Designing a small helical binder for a conserved archaeal protein

The chemical problem at this site was one of mixed character. The target, a conserved archaeal protein from Sulfolobus acidocaldarius, presents strands and loops where greasy and aromatic side chains lie close to charged ones. A binder has to cover the former while leaving the latter with either water or a suitable partner.

Target sequence: MTSDLKLLYEGKHICPVCSNNSMWIRQYSYEAPKAGVLLLMVFECESCGYRIRDVKPFEEGKPIKIILKVENEEDLRSILYRSPYANVIIPELGVEALSKEAYQGVITTVEGLLEILLDNMGELCENNGCQDIEKAKKGELPFTLIIEDQSGLSYVESKKASVTQL

Starting binder, an 83-residue minibinder: GKKSYKFEINTEKQTANVFEISEDGTVKELMPGEKLTLEDAKELIDIVIEAILNYRENGYSQEAIDEAWDALLEAMEILLRLQ

Backbone model:
Amino acid sequence: MTSDLKLLYEGKHICPVCSNNSMWIRQYSYEAPKAGVLLLMVFECESCGYRIRDVKPFEEGKPIKIILKVENEEDLRSILYRSPYANVIIPELGVEALSKEAYQGVITTVEGLLEILLDNMGELCENNGCQDIEKAKKGELPFTLIIEDQSGLSYVESKKASVTQL
Amino acid sequence: GKKSYKFEINTEKQTANVFEISEDGTVKELMPGEKLTLEDAKELIDIVIEAILNYRENGYSQEAIDEAWDALLEAMEILLRLQ
């Protein structure tokens, strides 16, 4: 049997649990003889030991779309990884954050993602847009989180998340 | 089936001794603890991934799943050195 293991991404990020800049994101493709191509995700913080390790079917270079309906605090606390190649779309809030505009990868909570979006808007905050994001961050406004990722490497740690290949 | 595995991996020596333990207690040696070839390292990774998937499907403890993941990481290190 012939297998090929390939490192797809390696980067150091701020840990969503301890806030130290010590969260390593490593992702590999592996061609398994029986299972086909697999994505191996090895996320670990060297400071606090927080980790996510998972294996799932994968097709390299195929875009994915992740959808999470955020309705409560548990959904807001869901951990996600946004790859550098992912667009974030939140229709109810009028949000479309393209990868080329704020394309650094990040591992954070859904609430943390909203905070990043607020920070990036800064002086551009209009009454309606920023108010709704603030409400959503507090769990006062349900919304639909959409991540479109041409690399296929973004991840949402929630059983409510749907993932489709584009 | 409900199977468990014992992985004895040495990344410096590039060796792996692997046992499969069936529900009835039968022990089968899958890898004999000798220096791995490139193809042996690929086979080891296949075995460990299958163990992880089997453990998740059959409700094994998180400790068992974590040990298999640790073995997977060691096997991947060996494979990358051999490539």

Every structure and outcome below came from computational prediction, with no assay behind it. Each variant was built on the best design so far and compared with it.

1. Trp69Asn, in the binder's second helix, was predicted to be severely damaging. The tryptophan had lain across target Arg53, Asp54 and Val55, whereas asparagine reached only Arg53, hydrogen bonding to its backbone. Binder Asp66 also lost its hold on target Arg51 and Arg53. The broad indole ring probably both covered this stretch of strand and steadied the polar contacts nearby.

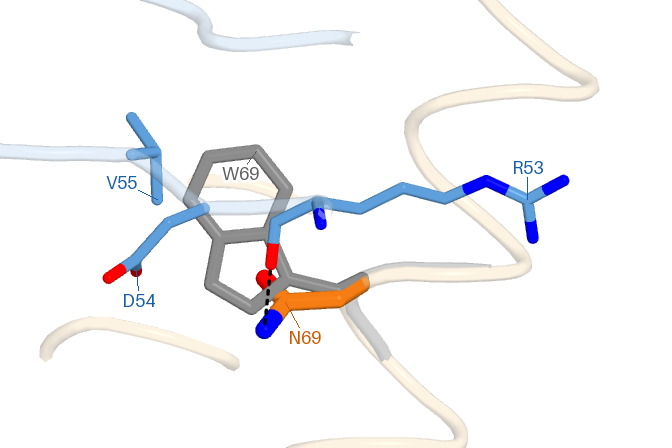
Trp69Asn near target Arg53, Asp54 and Val55, with the old binder laid onto the new pose; the old side chain is gray, the new one orange and the target's residues blue. Here and below, any dashes link polar atoms that lie close in one sampled model; the description keeps to bonds found in a majority of the models.

2. Ser4Thr with Leu53Phe gave stronger predicted binding. Binder position 4, in the first strand, had no lasting target contact before or after. In the first helix, Leu53 had only grazed target Val55, and phenylalanine settled against it. Better nonpolar coverage was a possible explanation, but the mutations came together, so neither could take the credit. Both were carried forward.

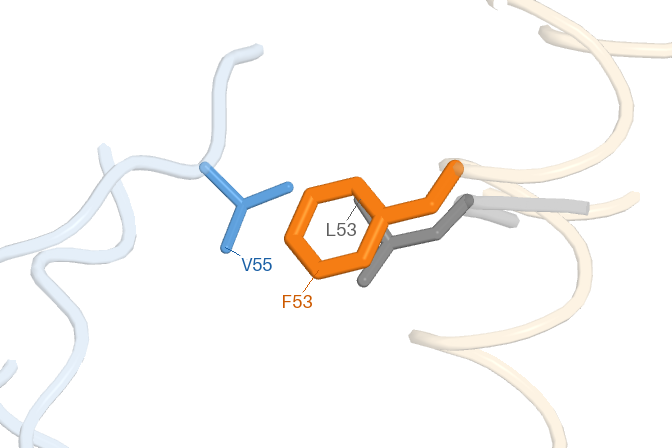
Leu53Phe beside target Val55.

3. Asp66Tyr, in the second helix, was predicted to be deleterious. The aspartate had formed salt bridges with target Arg51 and Arg53, plus a backbone hydrogen bond with Arg53. Tyrosine merely brushed Arg53. Its bulky ring apparently could not place a hydrogen-bond acceptor where the arginines could use it.

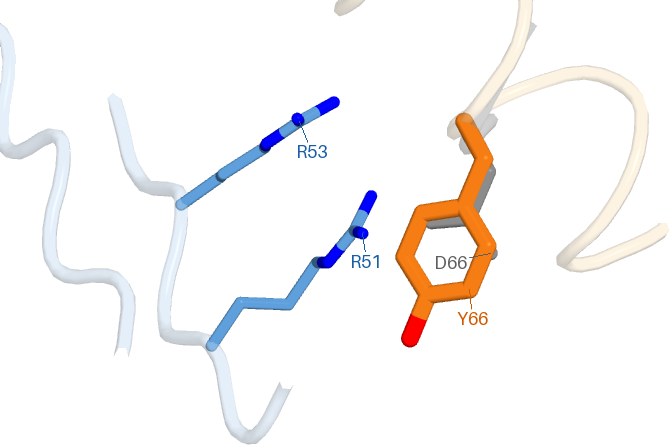
Asp66Tyr with target Arg51 and Arg53.

4. With Asp46Arg and Ile49Phe, both in the first helix, predicted binding was much weaker. Asp46 had hydrogen bonded to target Tyr30 and rested against Pro33, while arginine hardly reached Tyr30. Phenylalanine kept the isoleucine's contacts with target Tyr30 and Leu38 and added Leu40 and Val55, but binder Lys42 lost its backbone hydrogen bond to Tyr30. The wider nonpolar contact came with disrupted hydrogen bonding, and either mutation could have been responsible for the decline.

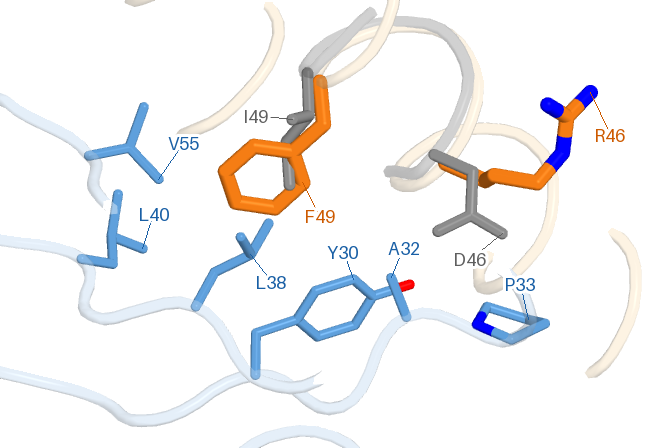
Ile49Phe and Asp46Arg among target Tyr30, Pro33, Leu38, Leu40 and Val55.

5. Trp69Asn combined with Asp70Arg was predicted to be highly deleterious. The binder could not be placed reliably on the target, so the new contacts were unknown. The pair removed the tryptophan's cover over target Arg53 to Val55 and replaced an acidic partner of Arg53 with a like charge. Repulsion was plausible, but Trp69Asn alone had already been very costly in the predictions.

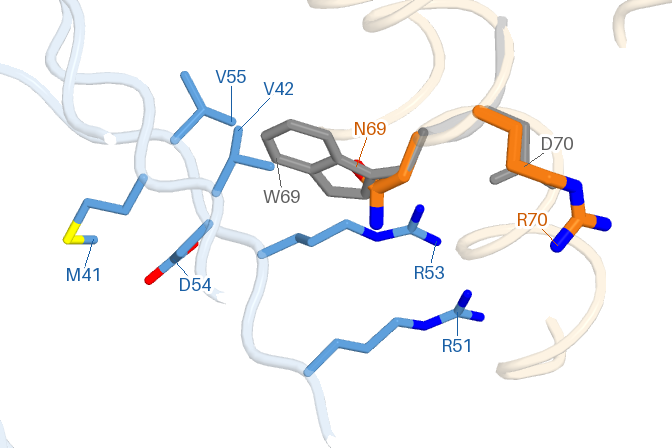
Trp69Asn and Asp70Arg near target Arg51, Arg53, Asp54 and Val55, with the variant laid onto the earlier design's pose.

6. Phe53Tyr was predicted to be neutral. Where phenylalanine had sat against target Val55, tyrosine made glancing contacts with Leu38, Val55, Lys56 and Pro57. This position seemed to have room for a hydroxyl without gaining from it, and phenylalanine stayed.

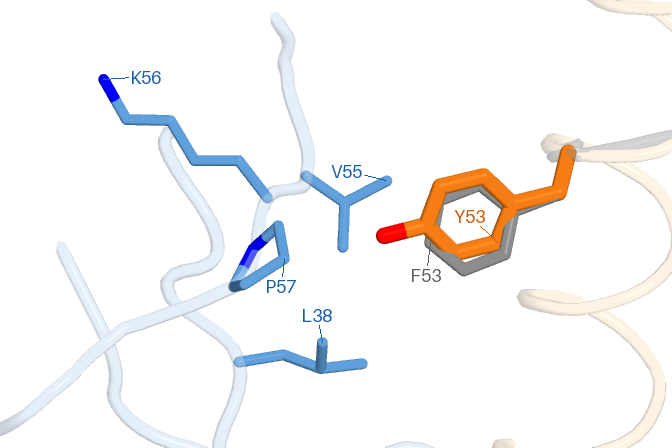
Phe53Tyr with target Leu38, Val55, Lys56 and Pro57.

7. Met76Ile, in the second helix, weakened predicted binding. Methionine had spanned target Leu5, Tyr28 and Leu40. Isoleucine kept only Leu5, and binder Leu80 lost its own contact with that residue. Both side chains are hydrophobic, so shape was the likely difference: a long, flexible chain can reach surfaces that a shorter, beta-branched one cannot.

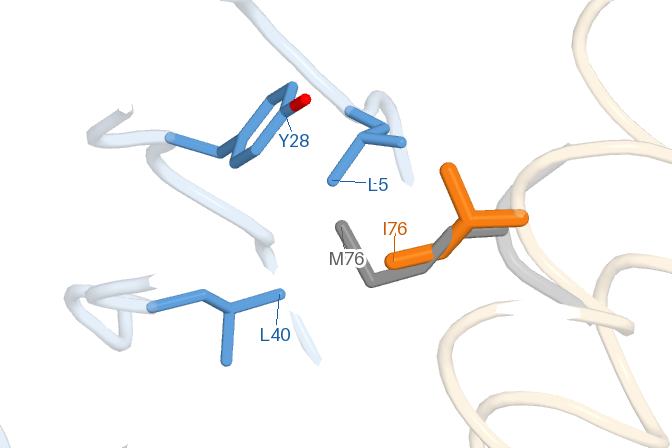
Met76Ile facing target Leu5, Tyr28 and Leu40.

8. Asp46Glu together with Asp70Pro was predicted to be very damaging. Glutamate lay against target Ala32 and Pro33 but lacked the aspartate's hydrogen bond to Tyr30. Proline gave up the salt bridge to target Arg53, and binder Asp66 lost its bonds to that arginine too. Proline has no backbone NH and may have distorted the second helix, though its effect could not be separated from the loss at Tyr30.

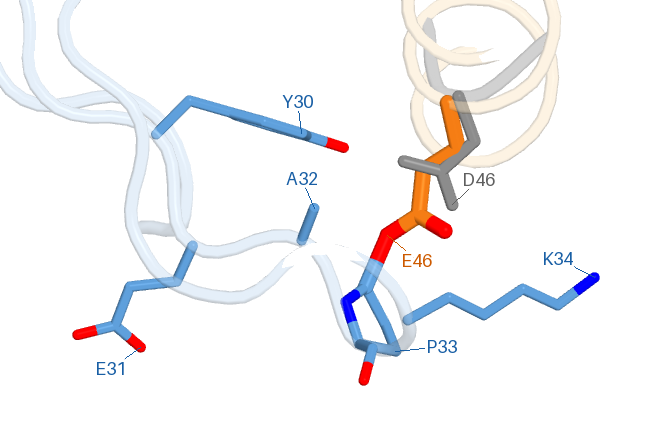
Asp46Glu beside the target segment from Tyr30 to Lys34.

9. Predicted binding was weaker with Arg56Leu and Leu80Val. From the first helix, Arg56 had made a salt bridge with target Asp54 and a hydrogen bond to the backbone of Val55, and leucine can make neither. Late in the second helix, the shorter valine no longer held the contact Leu80 had made with target Leu5. Either loss, or both, could have mattered.

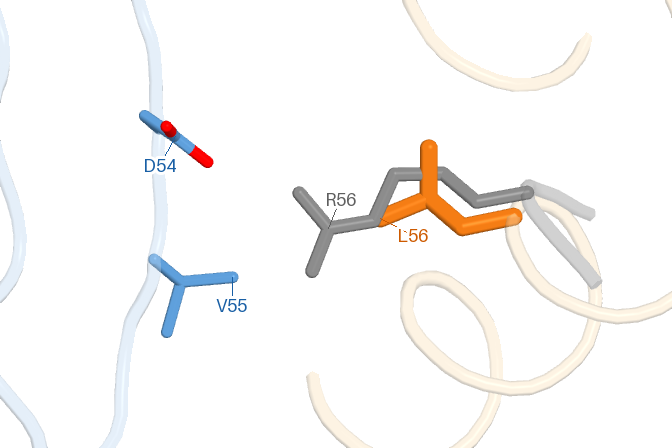
Arg56Leu near target Asp54 and Val55.

10. Asp66Gln was predicted to be tolerated. The salt bridges to target Arg51 and Arg53 gave way to hydrogen bonds with the same arginines. Set beside the tyrosine result, this suggested that well-placed polar contacts mattered more here than formal negative charge. With no gain, aspartate was retained.

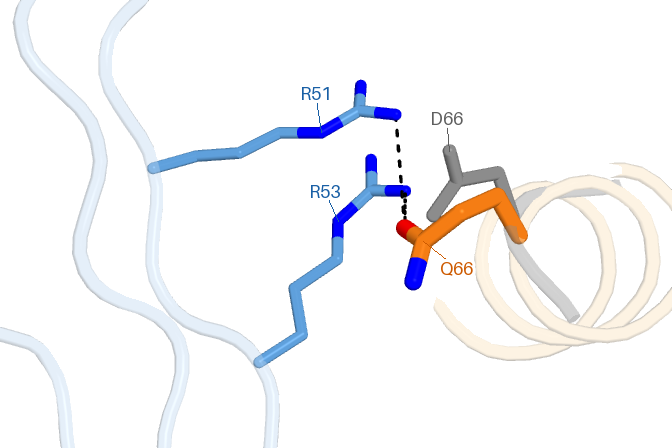
Asp66Gln with target Arg51 and Arg53.

11. Ile45Gln, in the first helix, was predicted to be damaging. Glutamine still touched target Tyr30, as isoleucine had, and added contact with Leu5 and a hydrogen bond to the backbone of Ser3. Elsewhere, the backbone hydrogen bond to Tyr30 passed from binder Lys42 to Asp46, Ile49 traded target Leu38 for Leu40, and Glu50 met target Ala32. Binder Arg56 lost its bond to target Val55. The longer, polar side chain seemed to nudge the whole helix into a poorer fit despite the new contacts.

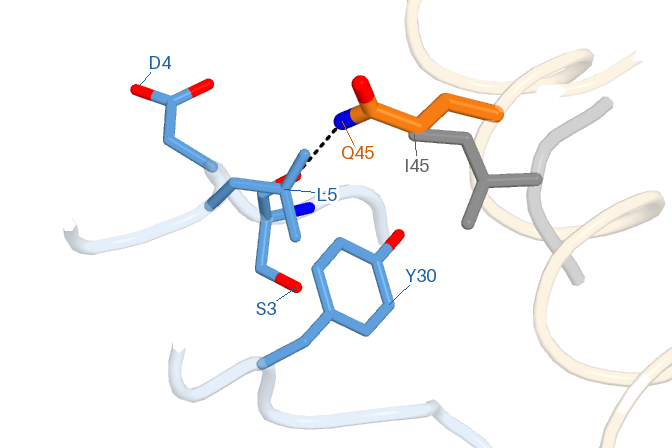
Ile45Gln among target Ser3, Asp4, Leu5 and Tyr30.

12. Leu73Lys, in the second helix, was predicted to be deleterious. Leucine had rested on target Val42, while lysine formed a salt bridge with target Glu44 instead. Charged groups pay to shed their water, and the new ion pair probably could not make up for the lost hydrophobic contact.

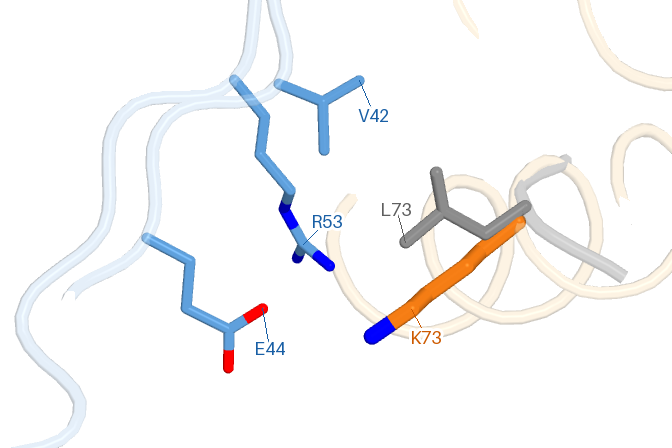
Leu73Lys with target Val42, Glu44 and Arg53.

13. For Ile49Lys, predicted binding was weaker. Lysine kept the contact with target Leu38 but lost Tyr30. Hydrogen bonds from binder Asp46, Arg56 and Asp66 to target Tyr30, Val55 and Arg53, respectively, also disappeared, although binder Leu79 gained contact with Tyr30 and Gln83 with Leu5. A charge on this nonpolar patch appeared to unsettle both helices.

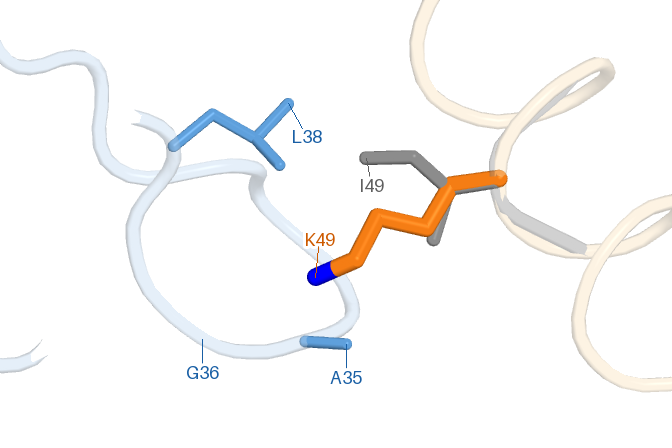
Ile49Lys near target Ala35, Gly36 and Leu38, with the old binder laid onto the new pose.

14. Asp66Asn with Leu73Phe was predicted to be strongly deleterious. Asparagine retained only the backbone hydrogen bond to target Arg53, and phenylalanine found no stable contact in place of the leucine's with target Val42. The binder shifted, and its Met76 lost target Leu40. The ring may have been too bulky, or asparagine too short to do what glutamine had done, but neither mutation was tested alone.

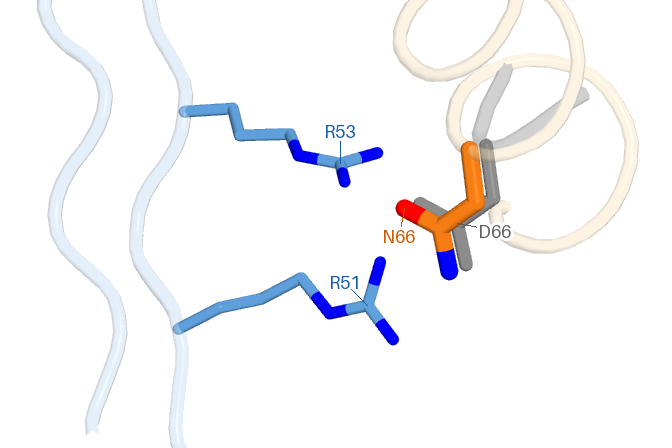
Asp66Asn with target Arg51 and Arg53.

15. Leu73Ile was predicted to be neutral. Isoleucine preserved the contact with target Val42, which fitted a preference for a medium-sized aliphatic side chain with some freedom in branching. Leucine remained in the best design so far.

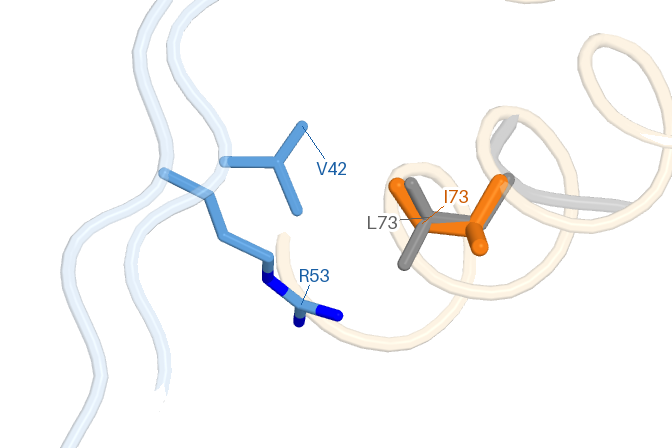
Leu73Ile beside target Val42 and Arg53.

16. Ile45Val was predicted to be advantageous and was carried forward. Both residues lay against target Tyr30, so the contacts did not explain the gain. One possibility, consistent with the glutamine result, was that a compact nonpolar side chain let the helix sit more comfortably.

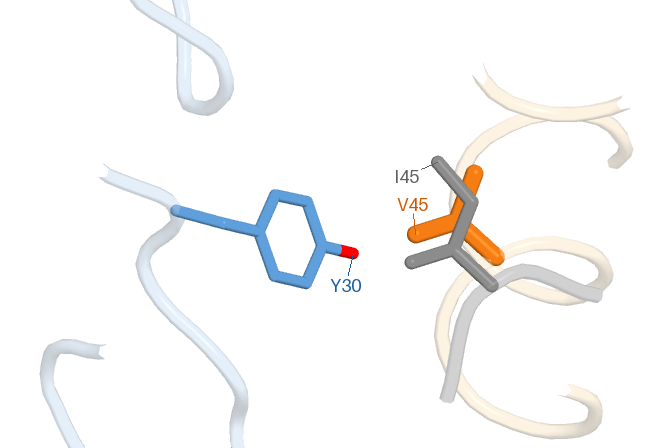
Ile45Val against target Tyr30.

17. Asp24Asn with Phe53Leu left predicted binding essentially unchanged. Binder position 24, in a loop, had no persistent target contact in either form. Phenylalanine had by now been touching target Leu38 as well as Val55, and the restored leucine only skimmed Val55. This cast doubt on the ring's importance in the second variant, although the accompanying mutation prevented a clean test. Neither change was kept.

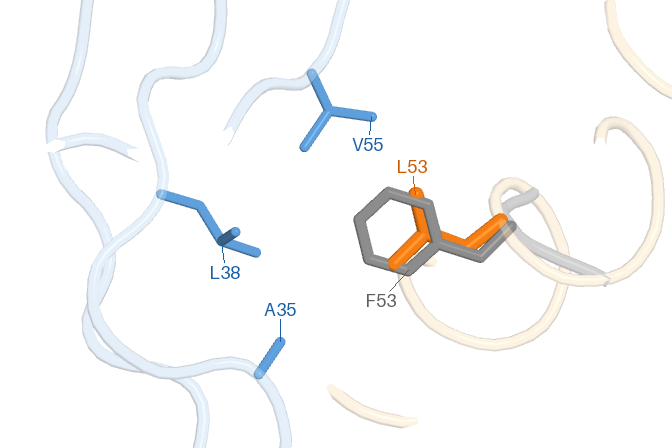
Phe53Leu near target Ala35, Leu38 and Val55.

The best design overall was variant 16, carrying Ser4Thr, Ile45Val and Leu53Phe. Its predicted binding was stronger than that of the starting binder, and its interface was modelled with confidence.

Final sequence: GKKTYKFEINTEKQTANVFEISEDGTVKELMPGEKLTLEDAKELVDIVIEAIFNYRENGYSQEAIDEAWDALLEAMEILLRLQ

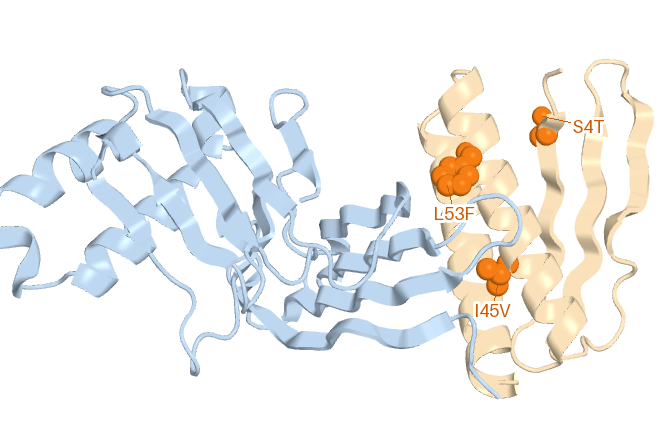
The whole final complex, with the target pale blue, the binder pale orange and the side chains that differ from the start shown as orange spheres.

For this target, the predictions favored two helices laying well-fitted nonpolar side chains across the strands. On the binder, that meant a small valine at 45 against target Tyr30, isoleucine at 49 over Tyr30 and Leu38, and a broad tryptophan at 69 along Arg53 to Val55. It also meant leucine or isoleucine at 73 on target Val42, and a long methionine at 76 reaching Leu5, Tyr28 and Leu40. Binder position 53 accepted phenylalanine, tyrosine and apparently leucine.

Among polar contacts, the predictions favored aspartate or glutamine at binder position 66, facing target Arg51 and Arg53. Binder Asp46, Arg56 and Asp70, paired with target Tyr30, Asp54 and Arg53, respectively, also looked worth keeping, as did Leu80 against target Leu5, though these were changed only alongside other mutations. The changes to avoid were polar or charged replacements at binder positions 45, 49, 69 and 73, isoleucine at 76, tyrosine at 66 and probably proline within the second helix. A new hydrogen bond or salt bridge did not pay for itself when it cost an existing nonpolar contact.